# Fitting a nanobody to sulfopyruvate decarboxylase

The starting design is a nanobody that lies across helices and loops of its target, the alpha subunit of sulfopyruvate decarboxylase from Methanococcus maripaludis.

Starting nanobody: QLQLVESGGGLVQAGGSMRLSCAASGSSDTIGMGWHRQAPGKQRELVAAIVGGVAIYDDSVKGRFTISRDNTKNTVYLQMNSLKVEDTAVYYCARAISVGGSLSFYWGQGTQVTVSS

Target: MNASEAVYKAILDSGVDFVTSVPCANLKTVLNYLNDDKDIQHIPVTREEEGIGVCTGAYLGGRKTALLMQNSGLGNSINAIGSLVKVYKIPILIIISHRGDLKEKISAQIPMGQWTKKLLETVEIPYFSPKTPDEAYKLIKDASELSINMEYPVAILLDALYWEHDK

Structure prediction before any mutation:
């Protein structure tokens, strides 16, 4: 499996049936797979914090949810994490395309890229950073199951080296 | 056999302190360890955990409880300060292990913590 196939298959095999997203370049292929899947409801949103709110409502309605976003969206999501997800104990799988760290060519991406892990630690979201498609398949499934068992958000970080496996 | 051995529970007066420990045997494929509690008539709830190196806490215990890990003994501790009657529950150690690409959860037998007024 290549990088995007592993992410898509892990989402499917985790039993996730409701996905919100804010599109970005690295997620494009994954989002195309989700749009073509009849068993997954995919709701693109304009801001990542809206994705958290919609996933919360879907979870309370009996769905198993994930949010797909770029790491820059973590900044607008902090309040929803604190005042909604943590207070109401909402499981959510958060799959983050991590830009601005390794091999970043756009200077405006670098500050948030370097802060991403520190911000997750500050808001107390556990995360895993798989490096290969096989690791991503296993860790995404693990993260989804952890989130449900803990009633707590769990994140997956997919950096530039990970996405090189799309070739 | 994977085993979780809990210790440290008992009776304590409100405002007091108590330390729980949980020793885990077996593999080092642990991706998370922590504590849940179940009060009479309530559902089991997360208290604190260390997952992927990140410590997390339920808001009701934040600032009063501290989770820590001794990597040399494969043991996790819960230091409970400023205990309240509402903290009365059975405390369960939990361990998440990834084995053969599959996630398994292991629970201890539970230790009673009783906080008297």
């Amino acid at each position: 499996m290549n990088a995007s196939e592993a992410v898509y298959k892990a989402i499917l095999d985790s039993g996730v049936d409701f996905v919100t997203s804010v599109p970005c370049a690295n997620l494009k292929t994954v989002l195309n797979y989700l749009n073509d899947d009849k068993d997954i409801q995919h709701i693109p949103v304009t801001r990542e914090e809206e994705g958290i709110g919609v996933c919360t409502g879907a979870y309370l309605g009996g769905r198993k949810t994930a949010l797909l976003m770029q790491n820059s969206g973590l900044g607008n999501s902090i309040n929803a994490i604190g005042s909604l997800v943590k207070v109401y104990k909402i499981p959510i799988l958060i799959i983050i395309s991590h830009r601005g760290d390794l091999k970043e060519k756009i200077s405006a991406q670098i500050p948030m890229g370097q802060w991403t892990k520190k911000l997750l630690e500050t808001v107390e979201i556990p995360y895993f950073s798989p490096k290969t498609p096989d690791e991503a398949y296993k860790l995404i499934k693990d993260a989804s199951e952890l989130s449900i068992n803990m009633e707590y958000p769990v994140a997956i970080l997919l950096d530039a080296l990970y996405w090189e496996h799309d070739k | 056999q994977l085993q979780l051995v809990e210790s440290g529970g008992g009776l304590v007066q409100a405002g007091g302190s108590m330390r729980l420990s949980c020793a885990a045997s077996g593999s080092s494929d642990t991706i998370g360890m922590g504590w849940h509690r179940q009060a009479p008539g309530k559902q089991r709830e997360l208290v604190a955990a260390i997952v992927g190196g990140v410590a997390i806490y339920d808001d009701s215990v934040k600032g009063r409880f501290t989770i820590s890990r001794d990597n040399t003994k494969n043991t996790v501790y819960l230091q409970m300060n400023s205990l309240k009657v509402e903290d009365t529950a059975v405390y369960y150690c939990a361990r998440a292990i990834s084995v053969g690409g599959s996630l398994s959860f292991y629970w201890g037998q539970g230790t009673q913590v009783t906080v008297s007024s």

All structures and binding changes here are computed predictions, not measurements. Numbering runs sequentially along each chain, with no antibody scheme.

In the binder's CDR2, V51, V54 and I56 cover a largely hydrophobic patch around target P126, M150 and Y152. CDR1's I31 meets target F128 and L146, while CDR3's S98, L103 and F105 follow the target helix from D142 to N149. Salt bridges join binder E45 and D58 to target K89, and binder K62 to target E124.

Each mutant is made from, and compared with, the best binder so far: the working design.

## 1. V51I, A96I, G101W, S102Y

Do V51I, A96I, G101W and S102Y together help, hurt or leave binding alone? The prediction is neutral, so the working design stays. Both isoleucines reach target L146 and W101 finds target Y137, but binder I31 leaves target F128 and the D58 salt bridge breaks. Gains and losses may cancel.

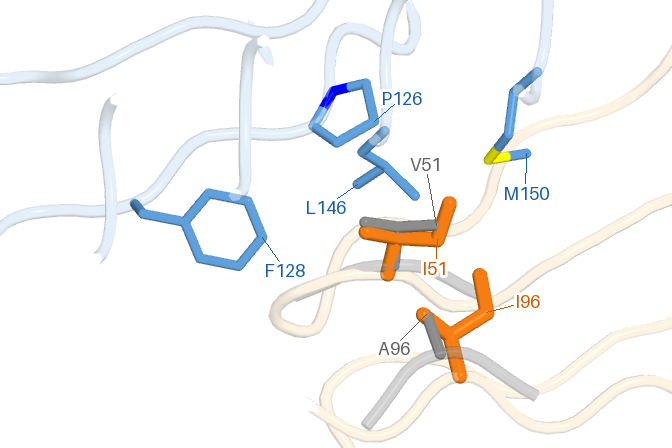
V51I and A96I near target P126, F128, L146 and M150, with old side chains gray, new ones orange and target residues blue. Throughout, dashed lines are the polar contacts of just the one model drawn; the discussion ignores those that don't recur across predictions.

## 2. A55P, S98Y

Would a mutant with A55P and S98Y be preferred for engaging the target? Yes, it is predicted to bind better and becomes the working design. Tyrosine keeps serine's hydrogen bond to target D142, adds one to target K138 and rests against both. Position 55 only grazes target E124 either way, so the ring seems the likelier contributor, though this pair cannot settle that.

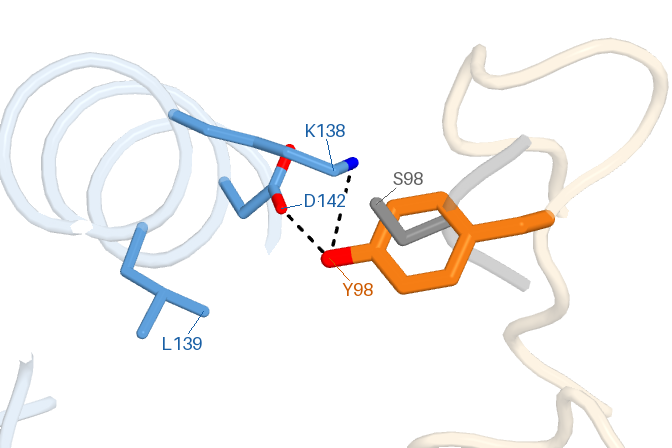
S98Y beside target K138, L139 and D142.

## 3. V51M

Would the nanobody bind better or worse after V51M? Better, by prediction, and the mutation is carried forward. Methionine retains valine's contacts with target P126 and M150 and extends to L146 and Y152, suggesting that a long, flexible side chain fills this patch more fully. Binder H36 also gains a hydrogen bond to the backbone of target M150, although the E45 salt bridge goes.

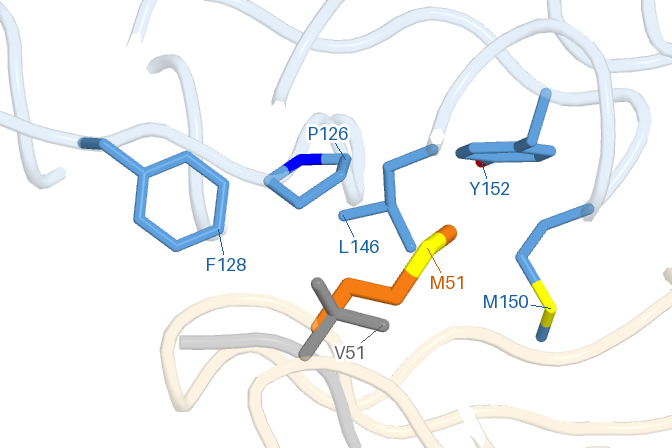
V51M among target P126, F128, L146, M150 and Y152.

## 4. M33V

If we introduce M33V, what happens to binding? It is expected to stay put, and the mutation is not kept. Both side chains merely brush target M150, so this CDR1 position probably contributes little directly.

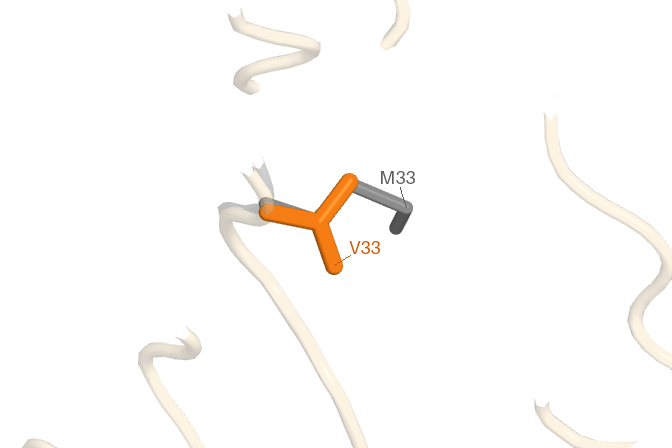
M33V, with no target residue close enough to draw.

## 5. M51V, Y98R

Might M51V with Y98R bind the target more poorly? Yes, poorer binding is expected. Valine gives up target L146 and Y152 while regaining F128, and arginine trades tyrosine's packing for a salt bridge to target D142. The new charge pair apparently cannot offset the losses, though the two mutations' shares are unknown.

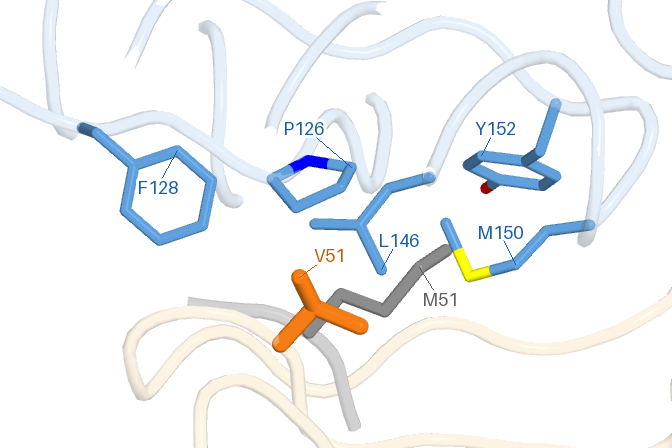
M51V among target P126, F128, L146, M150 and Y152.

## 6. I56L, Y57P, D58E, L103R

How would you rate I56L, Y57P, D58E and L103R together? They hurt predicted binding badly, and the mutant cannot be placed reliably on the target. Beforehand, the backbone of binder Y57 hydrogen-bonds to target K86 and E124, flanked by I56's packing and D58's salt bridge. Proline, rigid and lacking an amide hydrogen, could disrupt this stretch, but any of these mutations may contribute.

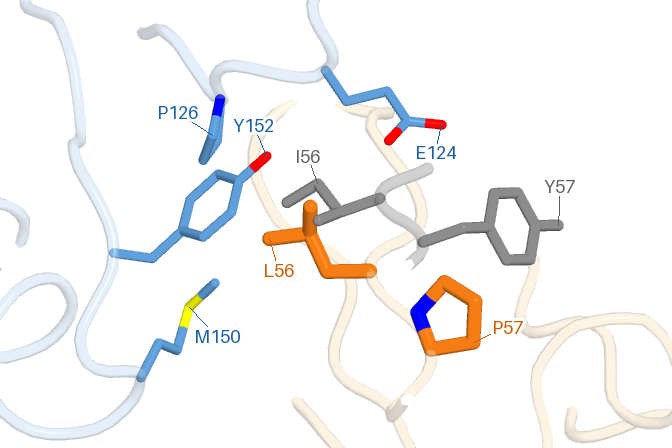
I56L and Y57P with target E124, P126, M150 and Y152.

## 7. A94M, Y98H, L103R, F105I

Would a mutant carrying A94M, Y98H, L103R and F105I be preferred? No, the working design is predicted to bind better. Histidine still hydrogen-bonds to target D142, and isoleucine keeps phenylalanine's partners. However, position 94 loosens from target M150 and position 103 leaves target D142, which may account for the decline.

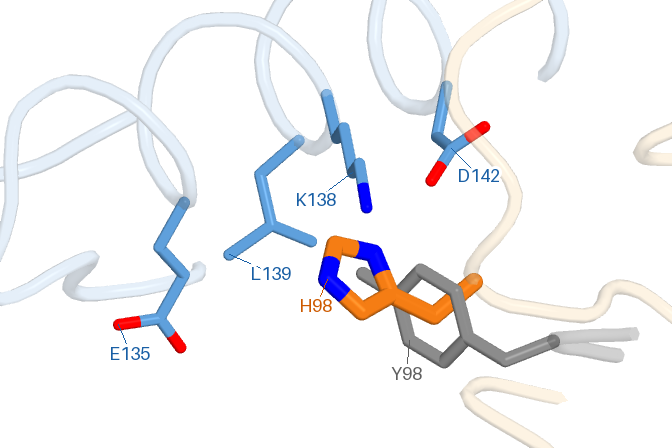
Y98H near target E135, K138, L139 and D142, with the old binder laid onto the new pose.

## 8. A96L

Is binding better or worse after A96L? Far worse in the prediction, which finds no dependable binding arrangement. Alanine sits just within reach of target L146. Size alone is a doubtful explanation, since the first mutant tolerates isoleucine here; leucine's shape or the different surrounding residues may matter.

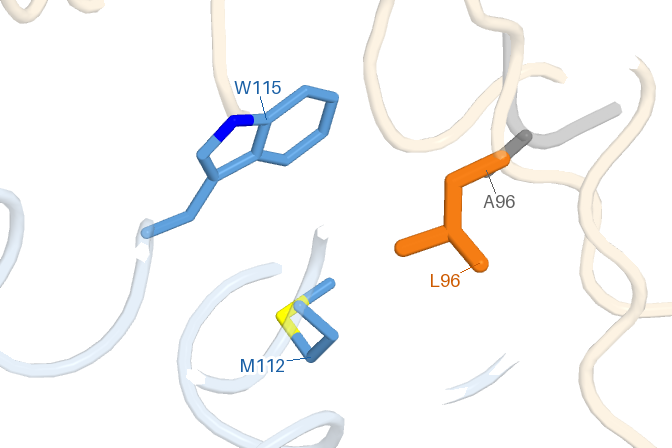
A96L near target M112 and W115, with the old binder laid onto the new pose.

## 9. I31R, G34R, M51T, F105S

What happens to binding if we introduce I31R, G34R, M51T and F105S? Predicted binding falls sharply, and the nanobody's placement becomes uncertain. Binder M51 and F105, both lying against target L146, give way to small polar residues, while arginines arrive beside the hydrophobic patch. Lost packing and buried charge are both plausible causes.

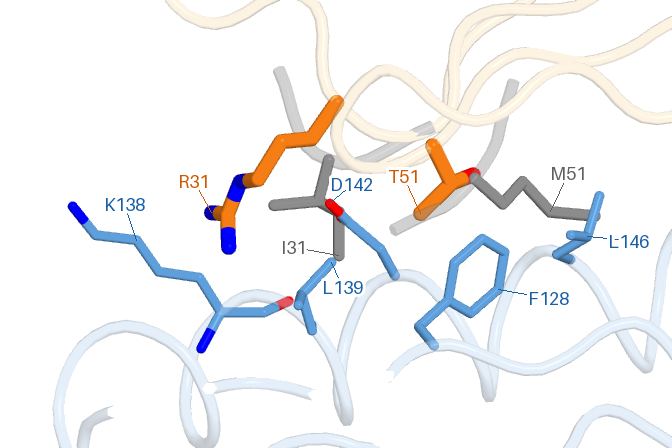
M51T and I31R near target F128, K138, L139, D142 and L146, with the old binder laid onto the new pose.

## 10. S28D, M51V, Y98S, S102L

Might S28D, M51V, Y98S and S102L together weaken binding? Yes, it is expected to weaken. Valine withdraws from target L146 and Y152, and serine keeps the hydrogen bond to target D142 without the ring's packing. Binder D28 and L102 make little or no contact, so they probably offer little compensation.

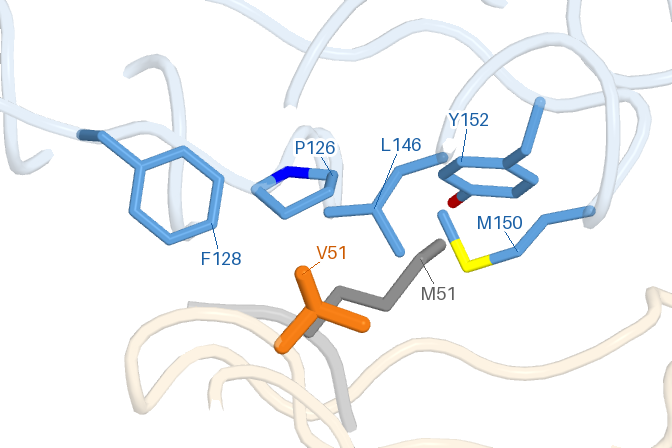
M51V beside target P126, F128, L146, M150 and Y152.

## 11. M51V, V54L

Is M51V with V54L helpful, harmful or neutral? Harmful, the prediction says. Position 51 again loses target L146 and Y152, while leucine at 54 keeps target E121 and E124 but drops P126 and Y127. CDR2 seems to cover the patch less completely.

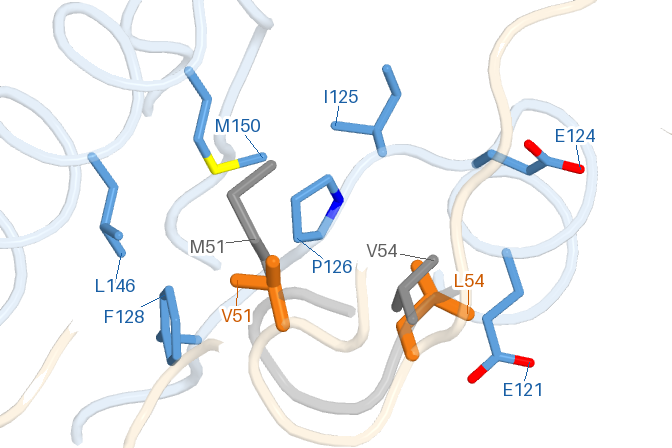
V54L and M51V with target E121, E124, I125, P126, F128, L146 and M150.

## 12. G32L, F105Q

Would G32L with F105Q be preferred over the working design? No, its predicted binding is much poorer, with no trustworthy placement. Glutamine removes the ring lying along target E145, L146 and N149, while leucine adds bulk where glycine skims target L146. Either could unseat the binder.

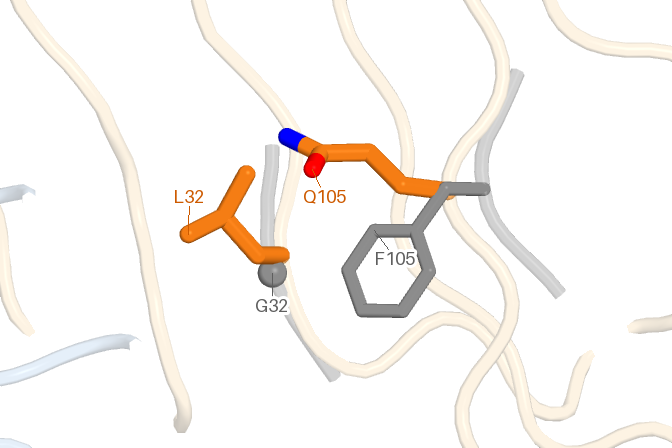
F105Q and G32L, with the old binder laid onto the new pose and no target residue close enough to draw.

## 13. A94F, F105Y

Would the nanobody bind better or worse after A94F and F105Y? Much worse, according to the prediction. Alanine nestles against target M150, whereas phenylalanine makes no lasting contact, perhaps because it cannot fit there. Tyrosine at 105 holds target L146 and N149 but loses E145. Neither mutation is tested alone.

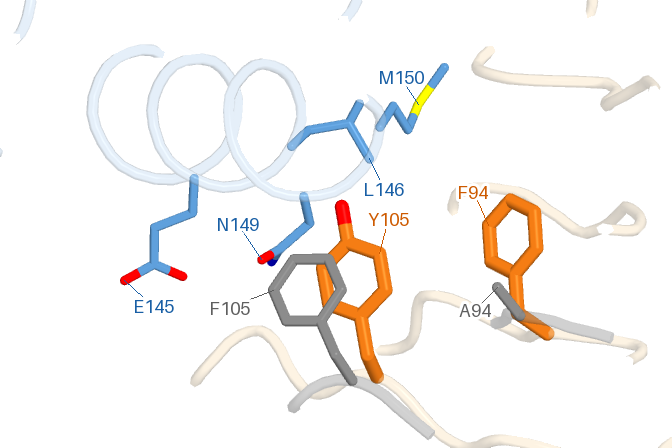
F105Y and A94F with target E145, L146, N149 and M150.

## 14. Y98S

Suppose we introduce Y98S alone: what happens to binding? Predicted binding drops steeply. The hydrogen bond to target D142 survives, but the packing against target K138 and D142 disappears. This isolates tyrosine's value and suggests that it lies in the surface the ring covers.

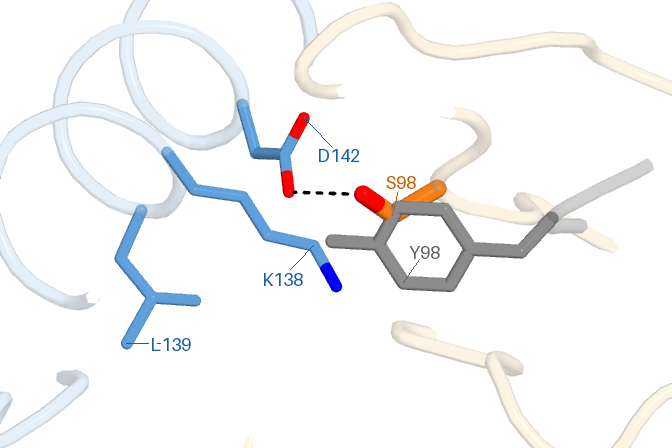
Y98S beside target K138, L139 and D142.

## 15. S28Y, G32S, M51V, V54L

Might S28Y, G32S, M51V and V54L together give poorer binding? No, this mutant is predicted to bind slightly better and becomes the working design. V51 meets target P126, F128 and M150, L54 meets target E121, E124 and P126, and the binder's E45 salt bridge returns.

Since M51V with V54L fares worse in mutant 11, S28Y, G32S or both must make the difference. Their own contacts do not explain how: Y28 has no steady partner, and S32 only grazes target L146.

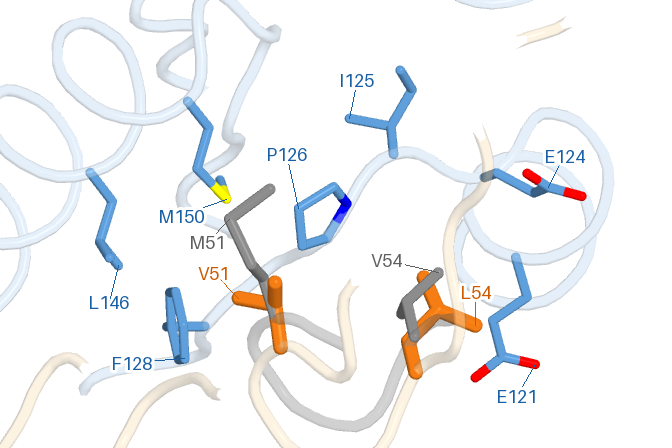
V54L and M51V among target E121, E124, I125, P126, F128, L146 and M150.

## 16. S32A, L54V, I97V, G100D

Do S32A, L54V, I97V and G100D help, hurt or change nothing? They hurt predicted binding. Position 54 loses target E121, E124 and P126, and the binder's D58 salt bridge breaks. Yet valine at 54 packs well in earlier designs, so the accompanying mutations may shift the fit despite making little contact themselves.

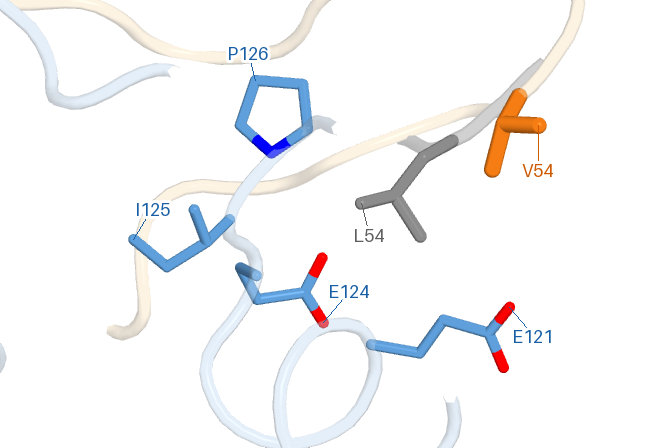
L54V beside target E121, E124, I125 and P126.

## 17. I56N

Would the I56N mutant be preferred for engaging the target? No, it is predicted to bind far worse, with no convincing bound position. Isoleucine lies against target E124 and Y152. Asparagine is similar in size but polar, so this site appears to need a hydrophobic surface.

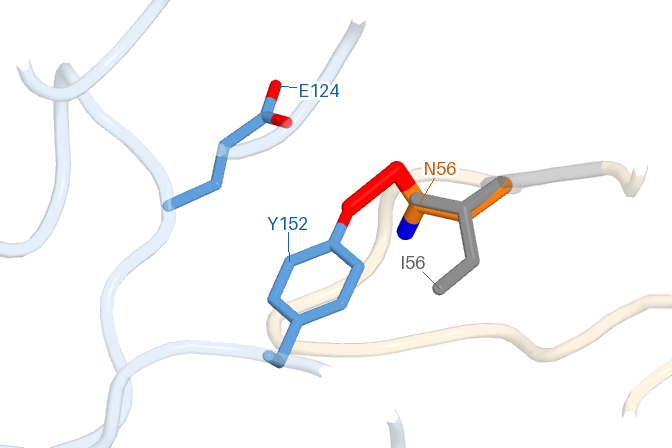
I56N near target E124 and Y152, with the old binder laid onto the new pose.

## 18. D58E, Y98K

Is binding better or worse after D58E and Y98K? Worse, by prediction, so the working design stands. Glutamate touches target K89 but loses aspartate's salt bridge. Lysine both contacts and pairs with target D142, yet as with arginine, a complementary charge at 98 does not carry the mutant.

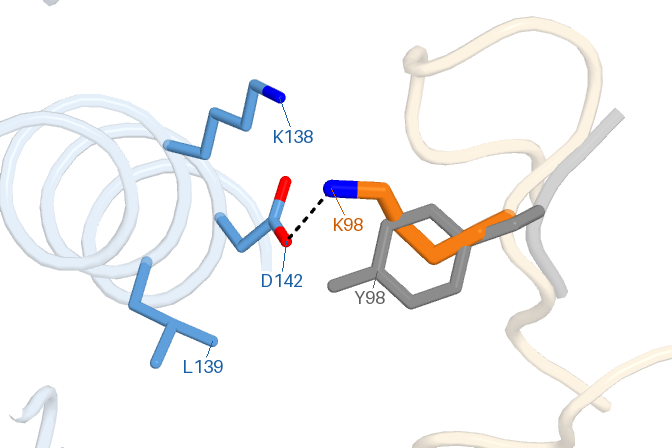
Y98K beside target K138, L139 and D142.

## What this target wants

The best design is mutant 15, which differs from the start by S28Y, G32S, V54L, A55P and S98Y. It is predicted to bind far better than the start, with a confidently modelled interface.

Final nanobody: QLQLVESGGGLVQAGGSMRLSCAASGSYDTISMGWHRQAPGKQRELVAAIVGGLPIYDDSVKGRFTISRDNTKNTVYLQMNSLKVEDTAVYYCARAIYVGGSLSFYWGQGTQVTVSS

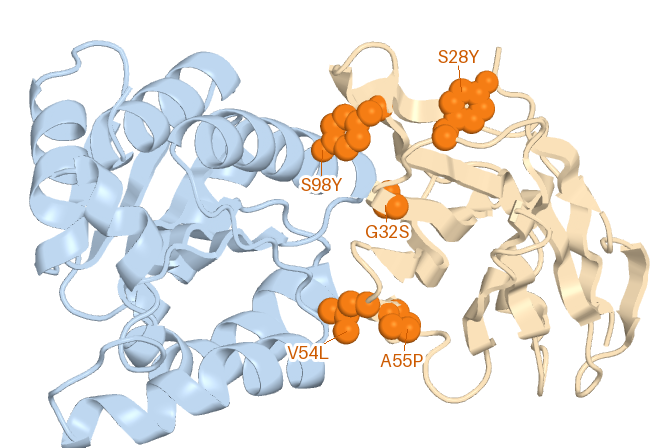
The final complex, with the target pale blue, the binder pale orange and side chains that differ from the start as orange spheres.

The predictions favor hydrophobic CDR2 side chains over the patch around target P126, M150 and Y152: isoleucine at 56, valine or leucine at 54, and methionine or valine at 51. Methionine wins the direct comparison, while valine serves in the final combination. Along the target helix, they favor tyrosine at 98, which adds packing to its hydrogen bond with target D142. Phenylalanine at 105 is worth retaining, although every replacement comes with other mutations. Binder E45, D58 and K62 supply salt bridges to target K89 and E124.

The predictions argue most clearly against asparagine at 56, serine at 98 and leucine at 96. More tentatively, the combined mutants disfavor bulk at 32, 34 or 94, proline at 57, polar residues at 105, and exchanging the ring at 98 for a positive charge.